The target is the coenzyme Q-binding protein COQ10 START domain-containing protein from Alphaproteobacteria.

Target sequence: MSAEHVERMRLRYRPDDLFELVSDVRRYPDFIKPITAMRITQDDVRDGVGELVAEARIRFKFVREGFTTRVTLDKSARTIDVTYLSGPFHDLANHWRFHELEDGSTLVDFWIRYGFKNPVLQMLLDGNRSRAIRYLISAFEDEAANRYQQVGAQEFDLGPALAALPEPSGASA

Starting minibinder sequence: LSERERERARKALEAYKATHANLAEVKAEHIRYGEEEDEDEQVYRDMLAFMERLLVELQRKIEALKRLLGQ

Predicted starting complex, target first:
């Protein structure tokens, strides 16, 4: 049994900058506190296109887990797709999309499906998933402020951009 | 209660009991470690309260199933 979540948030950074930031998985331990280590065991990425295999270690309160994913990057499409290889899940998939807005800022479009082998971990994350995902996106936003110039208007009407996107759905199996 | 329904209820009861025991252990570890360094005190307390609510819900389901099975 798996849970699914979509989060869409505007960030005042260019789509290419956010793609670069999120694709830079090797540096996640530097700014995403629960991630204590990241090891890239295979890197077939050229010019922002290709696949890598990443082993992450997570320490968060009583949770101490390691898991391995395949990360597929497409810089021209501004897409990041994550599939599961091993760890505490029976099901894990995630994708990021970076949609350019008319003022040059980005609508970040995040999707995740997750099912823990341990039903207690499943229940705990299900009760807190919006908070966990917003924390993750805020950690990227904080790091973006260290790396990039902010763009776009302070206020922006997301209505048209949200209406132009398809209804949230899971990645195809 | 048909025998099929009784068997489903027995399996659910065992699953809830196992989940309750596992969550009780997770709660005990959460308390034992307490607030870790760099941890938000409110997040620690919110997680503890959430686990306590889940344990209550699980106990209610266990008791309802026991009553259904005549235990």
């Amino acid at each position: 049994m798996s849970a699914e979540h979509v989060e869409r948030m505007r960030l005042r950074y260019r789509p290419d900058d956010l793609f670069e930031l999120v694709s830079d998985v090797r540096r996640y331990p530097d700014f995403i506190k629960p991630i204590t280590a990241m090891r890239i065991t295979q890197d077939d990425v050229r010019d922002g296109v290709g696949e890598l295999v990443a082993e992450a270690r997570i320490r968060f309160k009583f949770v101490r887990e390691g898991f391995t994913t395949r990360v597929t990057l497409d810089k021209s499409a501004r897409t990041i797709d994550v599939t599961y290889l091993s760890g505490p899940f029976h099901d894990l998939a995630n994708h990021w999309r970076f949609h350019e807005l008319e003022d040059g800022s980005t609508l970040v479009d995040f999707w995740i499906r997750y099912g823990f082998k341990n039903p207690v971990l499943q229940m705990l994350l299900d009760g807190n998933r919006s908070r966990a995902i917003r924390y993750l996106i805020s950690a990227f936003e904080d790091e973006a402020a260290n790396r990039y110039q902010q763009v776009g208007a302070q206020e922006f009407d997301l209505g048209p951009a949200l209406a132009a996107l398809p209804e949230p759905s899971g990645a195809s199996a | 209660l048909s025998e099929r329904e009784r068997e489903r209820a027995r399996k659910a009861l065992e699953a809830y009991k196992a989940t309750h025991a596992n969550l009780a252990e997770v709660k005990a570890e959460h308390i034992r470690y307490g607030e870790e360094e760099d941890e938000d005190e409110q997040v620690y307390r919110d997680m503890l309260a959430f686990m306590e609510r889940l344990l209550v819900e699980l106990q209610r389901k266990i008791e309802a199933l026991k009553r259904l099975l005549g235990q």

Every structure and outcome here comes from computed predictions of the interface, with nothing measured in the laboratory.

Step 1. What does T19→F + H30→W, in the binder's first helix, do to the starting design?

Result: The pair is predicted to be harmful. Neither the start nor this variant can be placed reliably on the target, so contacts cannot explain the cost of the larger aromatic side chains. The starting design remains the baseline, the best design so far.

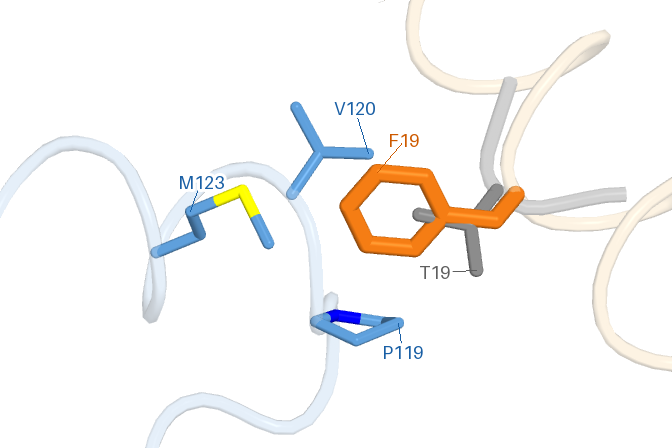
Binder T19→F with target P119, V120 and M123, showing the old side chain in gray, the new one in orange and target residues in blue. These views use one predicted model apiece and draw its polar contacts as dashes; some don't hold up in repeat predictions, and the text doesn't count them.

Step 2. How does V43→F, in the binder's second helix, compare with the baseline?

Result: This variant is predicted to bind better. The binder now takes a defined position, with F43 resting against target F60 and R131. A phenyl ring reaches farther than valine and plausibly suits both an aromatic neighbour and the long side chain of arginine. V43→F joins the baseline.

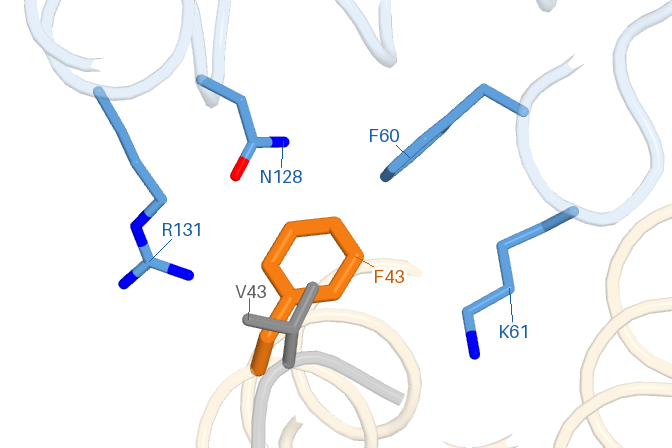
Binder V43→F with target F60, K61, N128 and R131.

Step 3. What follows from E29→R + F43→L, one substitution in each binder helix?

Result: Together they are predicted to weaken binding. In the baseline, binder E29 only grazes target F62, while binder F43 meets target F60 and R131. The variant has no reliable placement. Losing the ring is a plausible cause, but the charge reversal at position 29 may also contribute. Neither is kept.

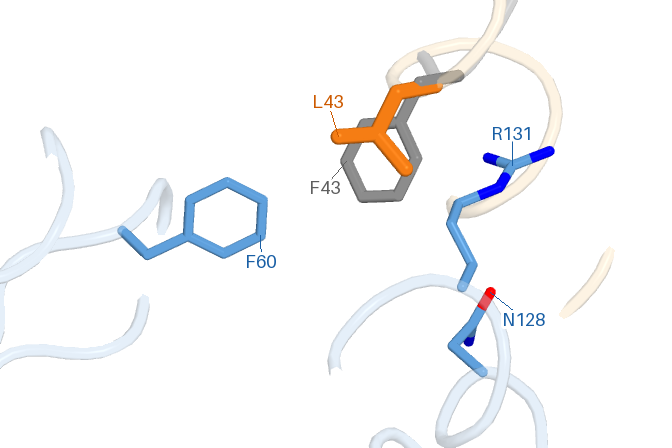
Binder F43→L with target F60, N128 and R131.

Step 4. How does the binder fare with E37→L + F43→E, in its loop and second helix?

Result: It is predicted to bind far worse, and the baseline stands. Binder E37 has no persistent target contact to lose, whereas F43 engages target F60 and R131. With both replaced, the binder's position becomes uncertain. Glutamate could in principle pair with the arginine but is probably a poor neighbour for the phenylalanine, although its effect is not isolated here.

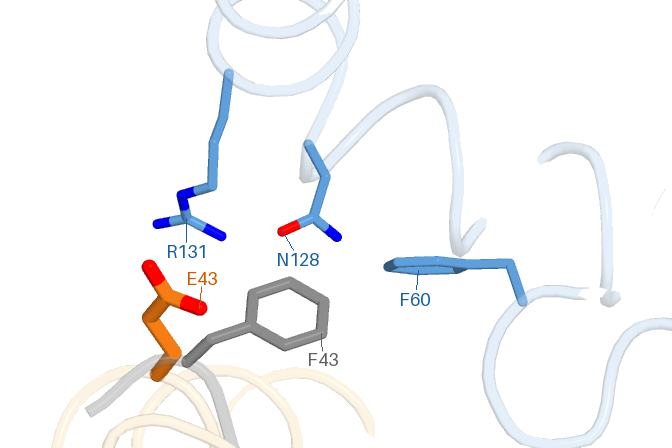
Binder F43→E with target F60, N128 and R131.

Step 5. What is the effect of F50→L, farther along the binder's second helix?

Result: The substitution is predicted to strengthen binding greatly. Both side chains lie against target L124 and G127, so the partners alone do not explain the gain. Glycine lets a neighbouring helix approach closely, and leucine may fit that tight space better than a rigid ring. The baseline now carries V43→F + F50→L.

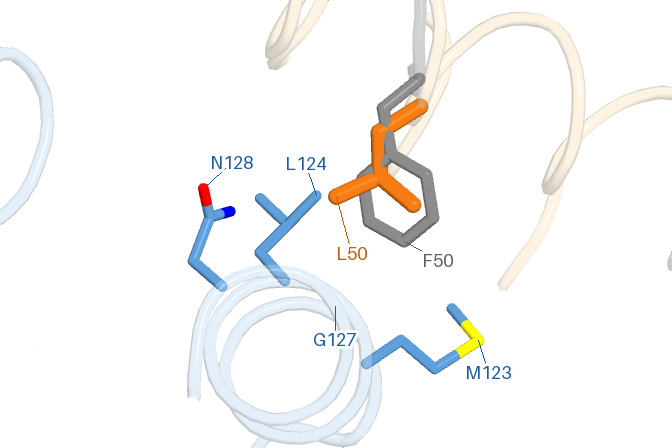
Binder F50→L with target M123, L124, G127 and N128.

Step 6. What happens with F43→I in the binder's second helix?

Result: Isoleucine is predicted to be very harmful. In the current baseline, binder F43 touches target F60, K61 and R131, but isoleucine only brushes R131. Because this substitution comes alone, it suggests that being hydrophobic is not enough here and that the ring's reach and flat face matter. F43 stays.

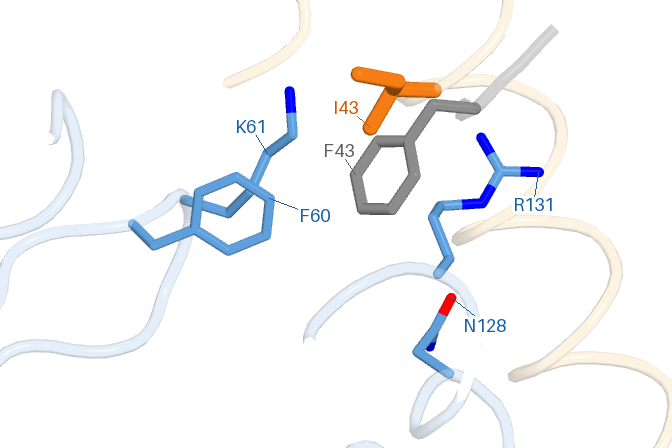
Binder F43→I with target F60, K61, N128 and R131.

Step 7. How does L54→I, an exchange of isomers in the binder's second helix, turn out?

Result: The variant is predicted to bind worse and is set aside. Either residue contacts target M123, but elsewhere binder L23 gains target L124 and binder T19 loses target P119. Isoleucine branches closer to the backbone, which may shift how both helices sit on the target.

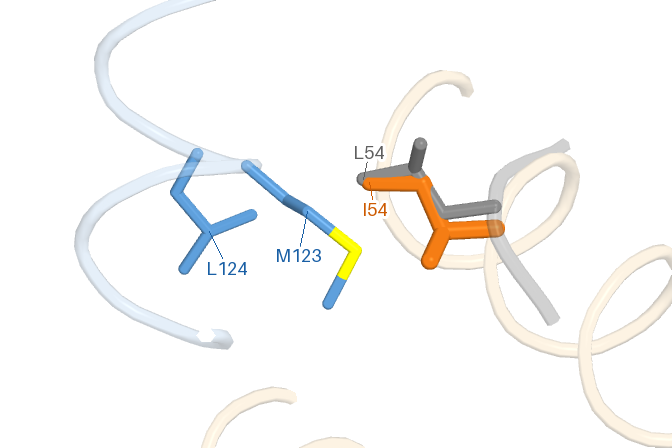
Binder L54→I with target M123 and L124.

Step 8. What comes of L23→V + E39→L, in the binder's first helix and loop?

Result: This combination is predicted to weaken binding sharply. Beforehand, binder L23 leans on target V120 and binder E39 has no consistent partner; afterwards, no dependable arrangement emerges. Valine may be too short to fill the space leucine leaves, but the loop substitution could share the blame. The baseline is unchanged.

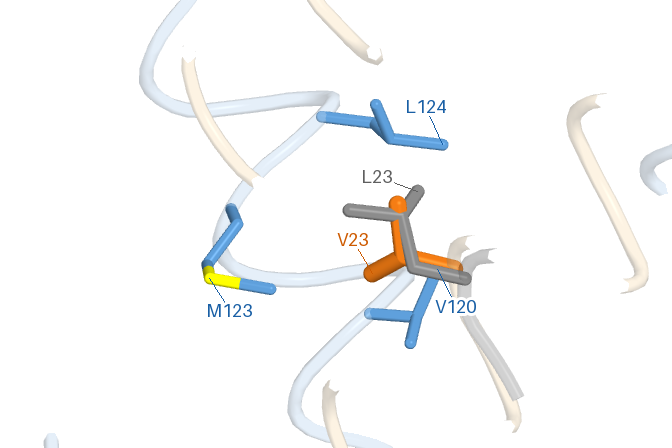
Binder L23→V, laid onto the earlier design's pose, with target V120, M123 and L124.

Step 9. What does E35→I + E36→G do in the binder's loop?

Result: The pair is predicted to be helpful. Neither glutamate holds a lasting contact, nor does I35, and G36 only skims target K61. The larger changes lie elsewhere: binder E29 settles against target F62, binder H30 hydrogen-bonds to target K61, and binder Y33 also meets that lysine, while binder M51 leaves target F62. Glycine's flexibility or the reduced negative charge may help the end of the first helix seat itself. Both substitutions enter the baseline, with neither credited alone.

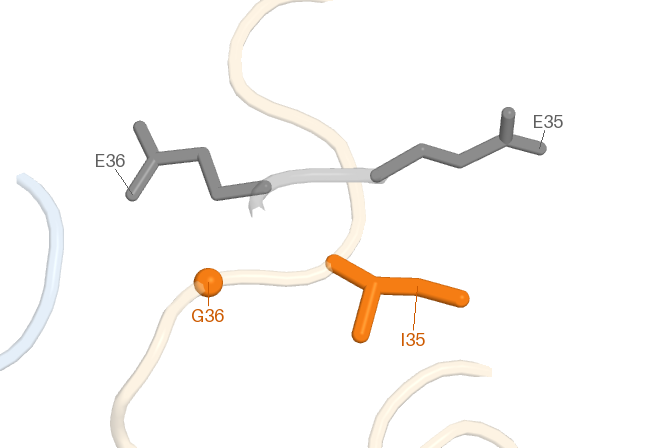
Binder E35→I + E36→G, with no target residue close enough to be drawn.

Step 10. How does N22→H, in the binder's first helix, compare?

Result: Histidine is predicted to be harmless, with no clear benefit. It keeps asparagine's contact with target V120 but gives up the hydrogen bond to target N118. That bond may add little, since exposed polar groups can bond to water instead. The baseline retains N22.

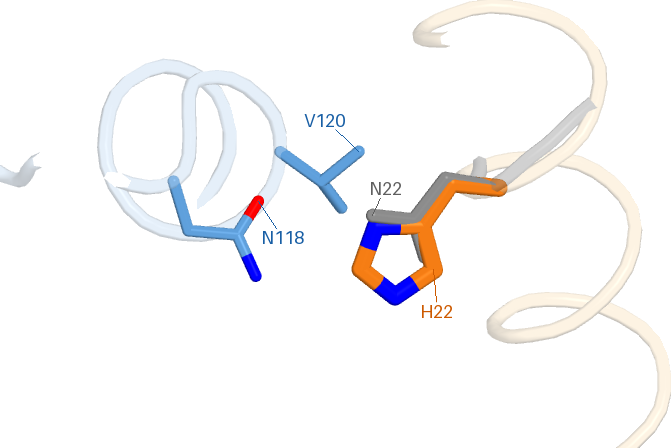
Binder N22→H with target N118 and V120.

Step 11. What happens at the neighbouring binder position with L23→Y?

Result: The design is predicted to bind much worse. Binder L23 sits against target V120, whereas the tyrosine variant cannot be positioned with confidence. A bulky ring with a polar hydroxyl may fit poorly against this hydrophobic stretch of target helix. Leucine stays.

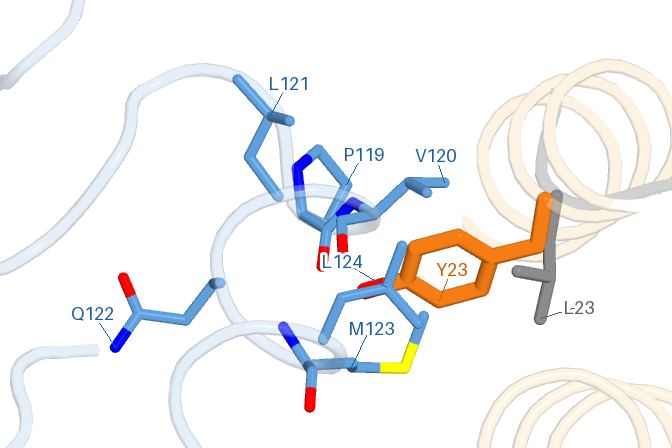
Binder L23→Y, laid onto the earlier design's pose, with target residues P119 through L124.

Step 12. What is the effect of H30→Q, late in the binder's first helix?

Result: Glutamine is predicted to weaken binding greatly and is not kept. Binder H30 hydrogen-bonds to target K61 and lies against target F62, while glutamine merely rests on K61. Binder E29 and Y33 also lose target F62, and Y33 loses target K61, although binder F43 gains it. The histidine ring seems to help hold this part of the helix against the target loop.

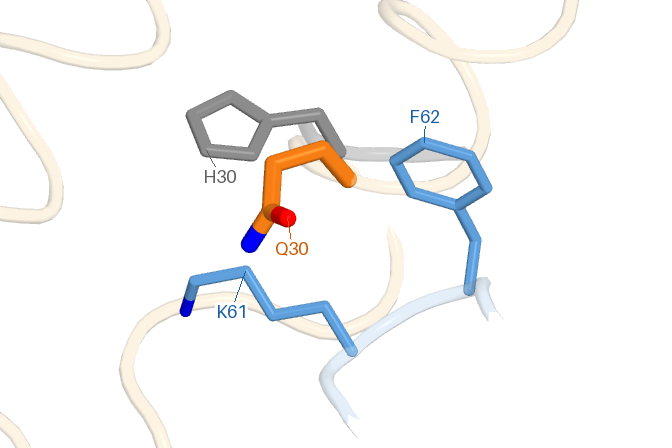
Binder H30→Q with target K61 and F62.

Step 13. How does the binder fare with L54→W in its second helix?

Result: Tryptophan is predicted to be harmful. It keeps leucine's contact with target M123 and also reaches target L124. Binder M47 gains L124 too, but binder L50 loses it. The large ring may displace a better-fitting arrangement, so added contact need not mean improvement. L54 remains in the baseline.

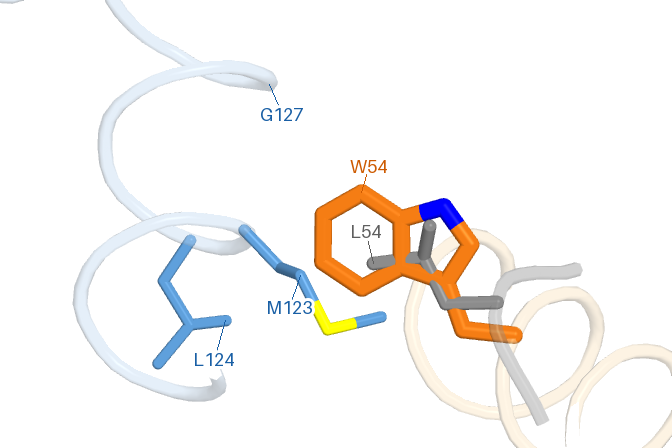
Binder L54→W with target M123, L124 and G127.

Step 14. What follows from Y33→E + D46→S, one in each binder helix?

Result: This variant is predicted to bind worse. Binder Y33 lies across target K61 and F62, and glutamate trades that for a salt bridge to K61. Binder D46 forms a salt bridge with target R131, which serine hardly reaches. Binder V26 also loses target V120, binder E29 loses target F62, and binder H30 loses its hydrogen bond to target K61. The new charge pair apparently cannot offset these losses, though either substitution could be responsible. Both are dropped.

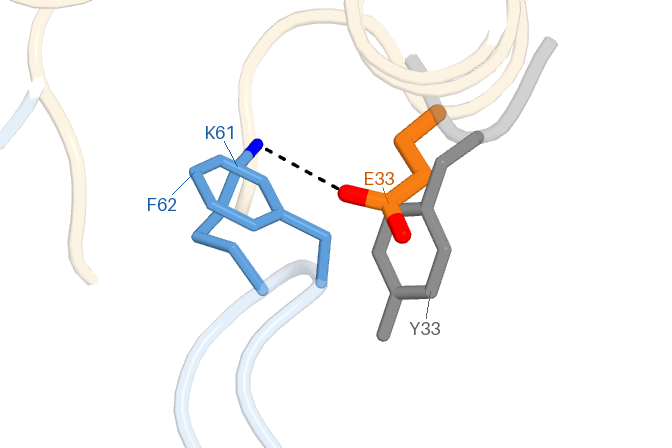
Binder Y33→E with target K61 and F62.

Step 15. What does the charge reversal D38→K do in the binder's loop?

Result: It is predicted to weaken binding. Binder D38 rests against target F60, whereas the lysine meets target K33, and binder Y33 loses target F62. Bringing like charges together while giving up the F60 contact may unsettle this region. The baseline keeps D38.

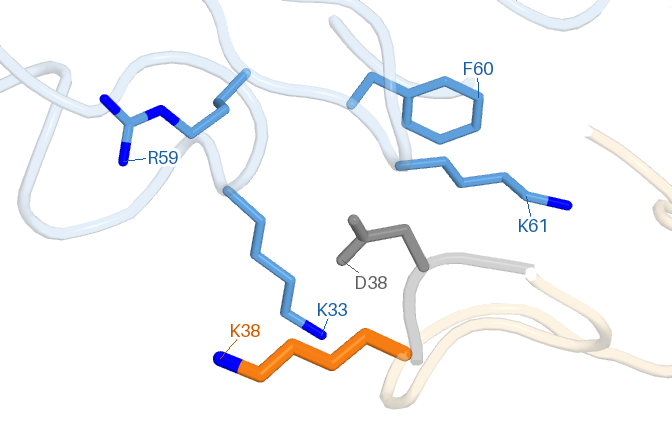
Binder D38→K with target K33, R59, F60 and K61.

Step 16. How does H30→Y, in the binder's first helix, turn out?

Result: Tyrosine is predicted to be harmless, about level with the baseline, which keeps H30. It touches both target K61 and F62, though without histidine's hydrogen bond, and binder E39 no longer packs against K61. Set beside the glutamine outcome, this suggests that a suitably sized ring reaching F62 matters more than the hydrogen bond. The tryptophan of step 1 says little either way, since it comes with another substitution in a design of uncertain placement.

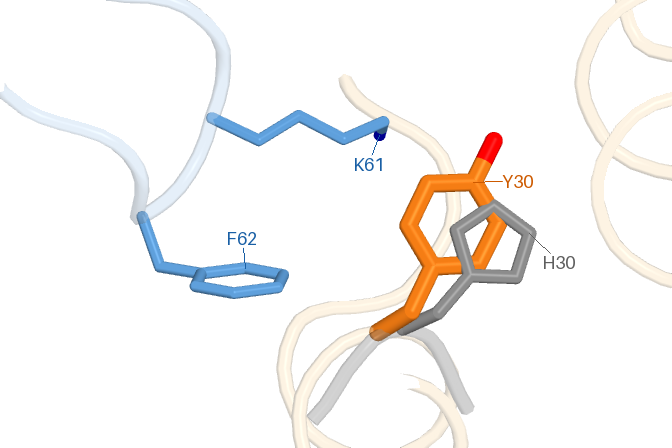
Binder H30→Y with target K61 and F62.

The best design overall is the baseline from step 9, carrying E35→I + E36→G + V43→F + F50→L. It is predicted to bind far better than the start, and its interface is modelled with confidence.

Final sequence: LSERERERARKALEAYKATHANLAEVKAEHIRYGIGEDEDEQFYRDMLALMERLLVELQRKIEALKRLLGQ

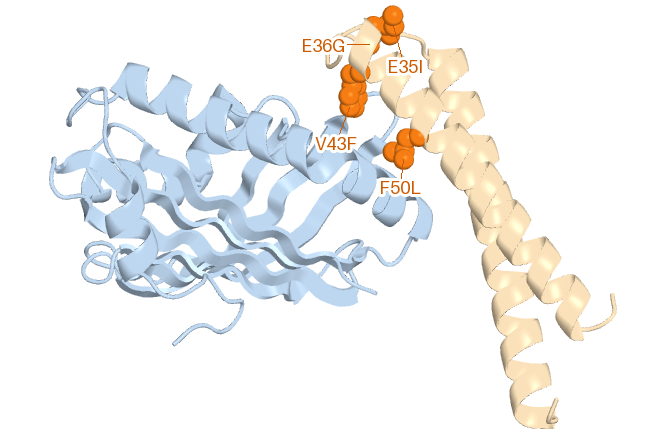
The whole final complex, with the target in pale blue, the binder in pale orange and side chains that differ from the start as orange spheres.

Against this target, the predictions favor a binder that covers both the hydrophobic helical surface around target V120, M123 and L124 and the segment from target F60 to F62. On the helical surface, they favor leucine at binder positions 23, 50 and 54, where each aromatic alternative tried fares worse, as does isoleucine at 54. Toward the other segment they favor rings: phenylalanine at binder position 43, against target F60 and R131, and histidine or tyrosine at binder position 30, against target K61 and F62.

Around these positions, the predictions favor the binder's I35 and G36 as a pair and tolerate asparagine or histidine at 22. They also support keeping binder Y33 and the salt bridges from binder E39 to target K61 and binder D46 to target R131, although none of these is tested alone. They weigh against bulky rings at the leucine positions, removing the ring at 30 or 43, and lysine at binder position 38, beside target K33.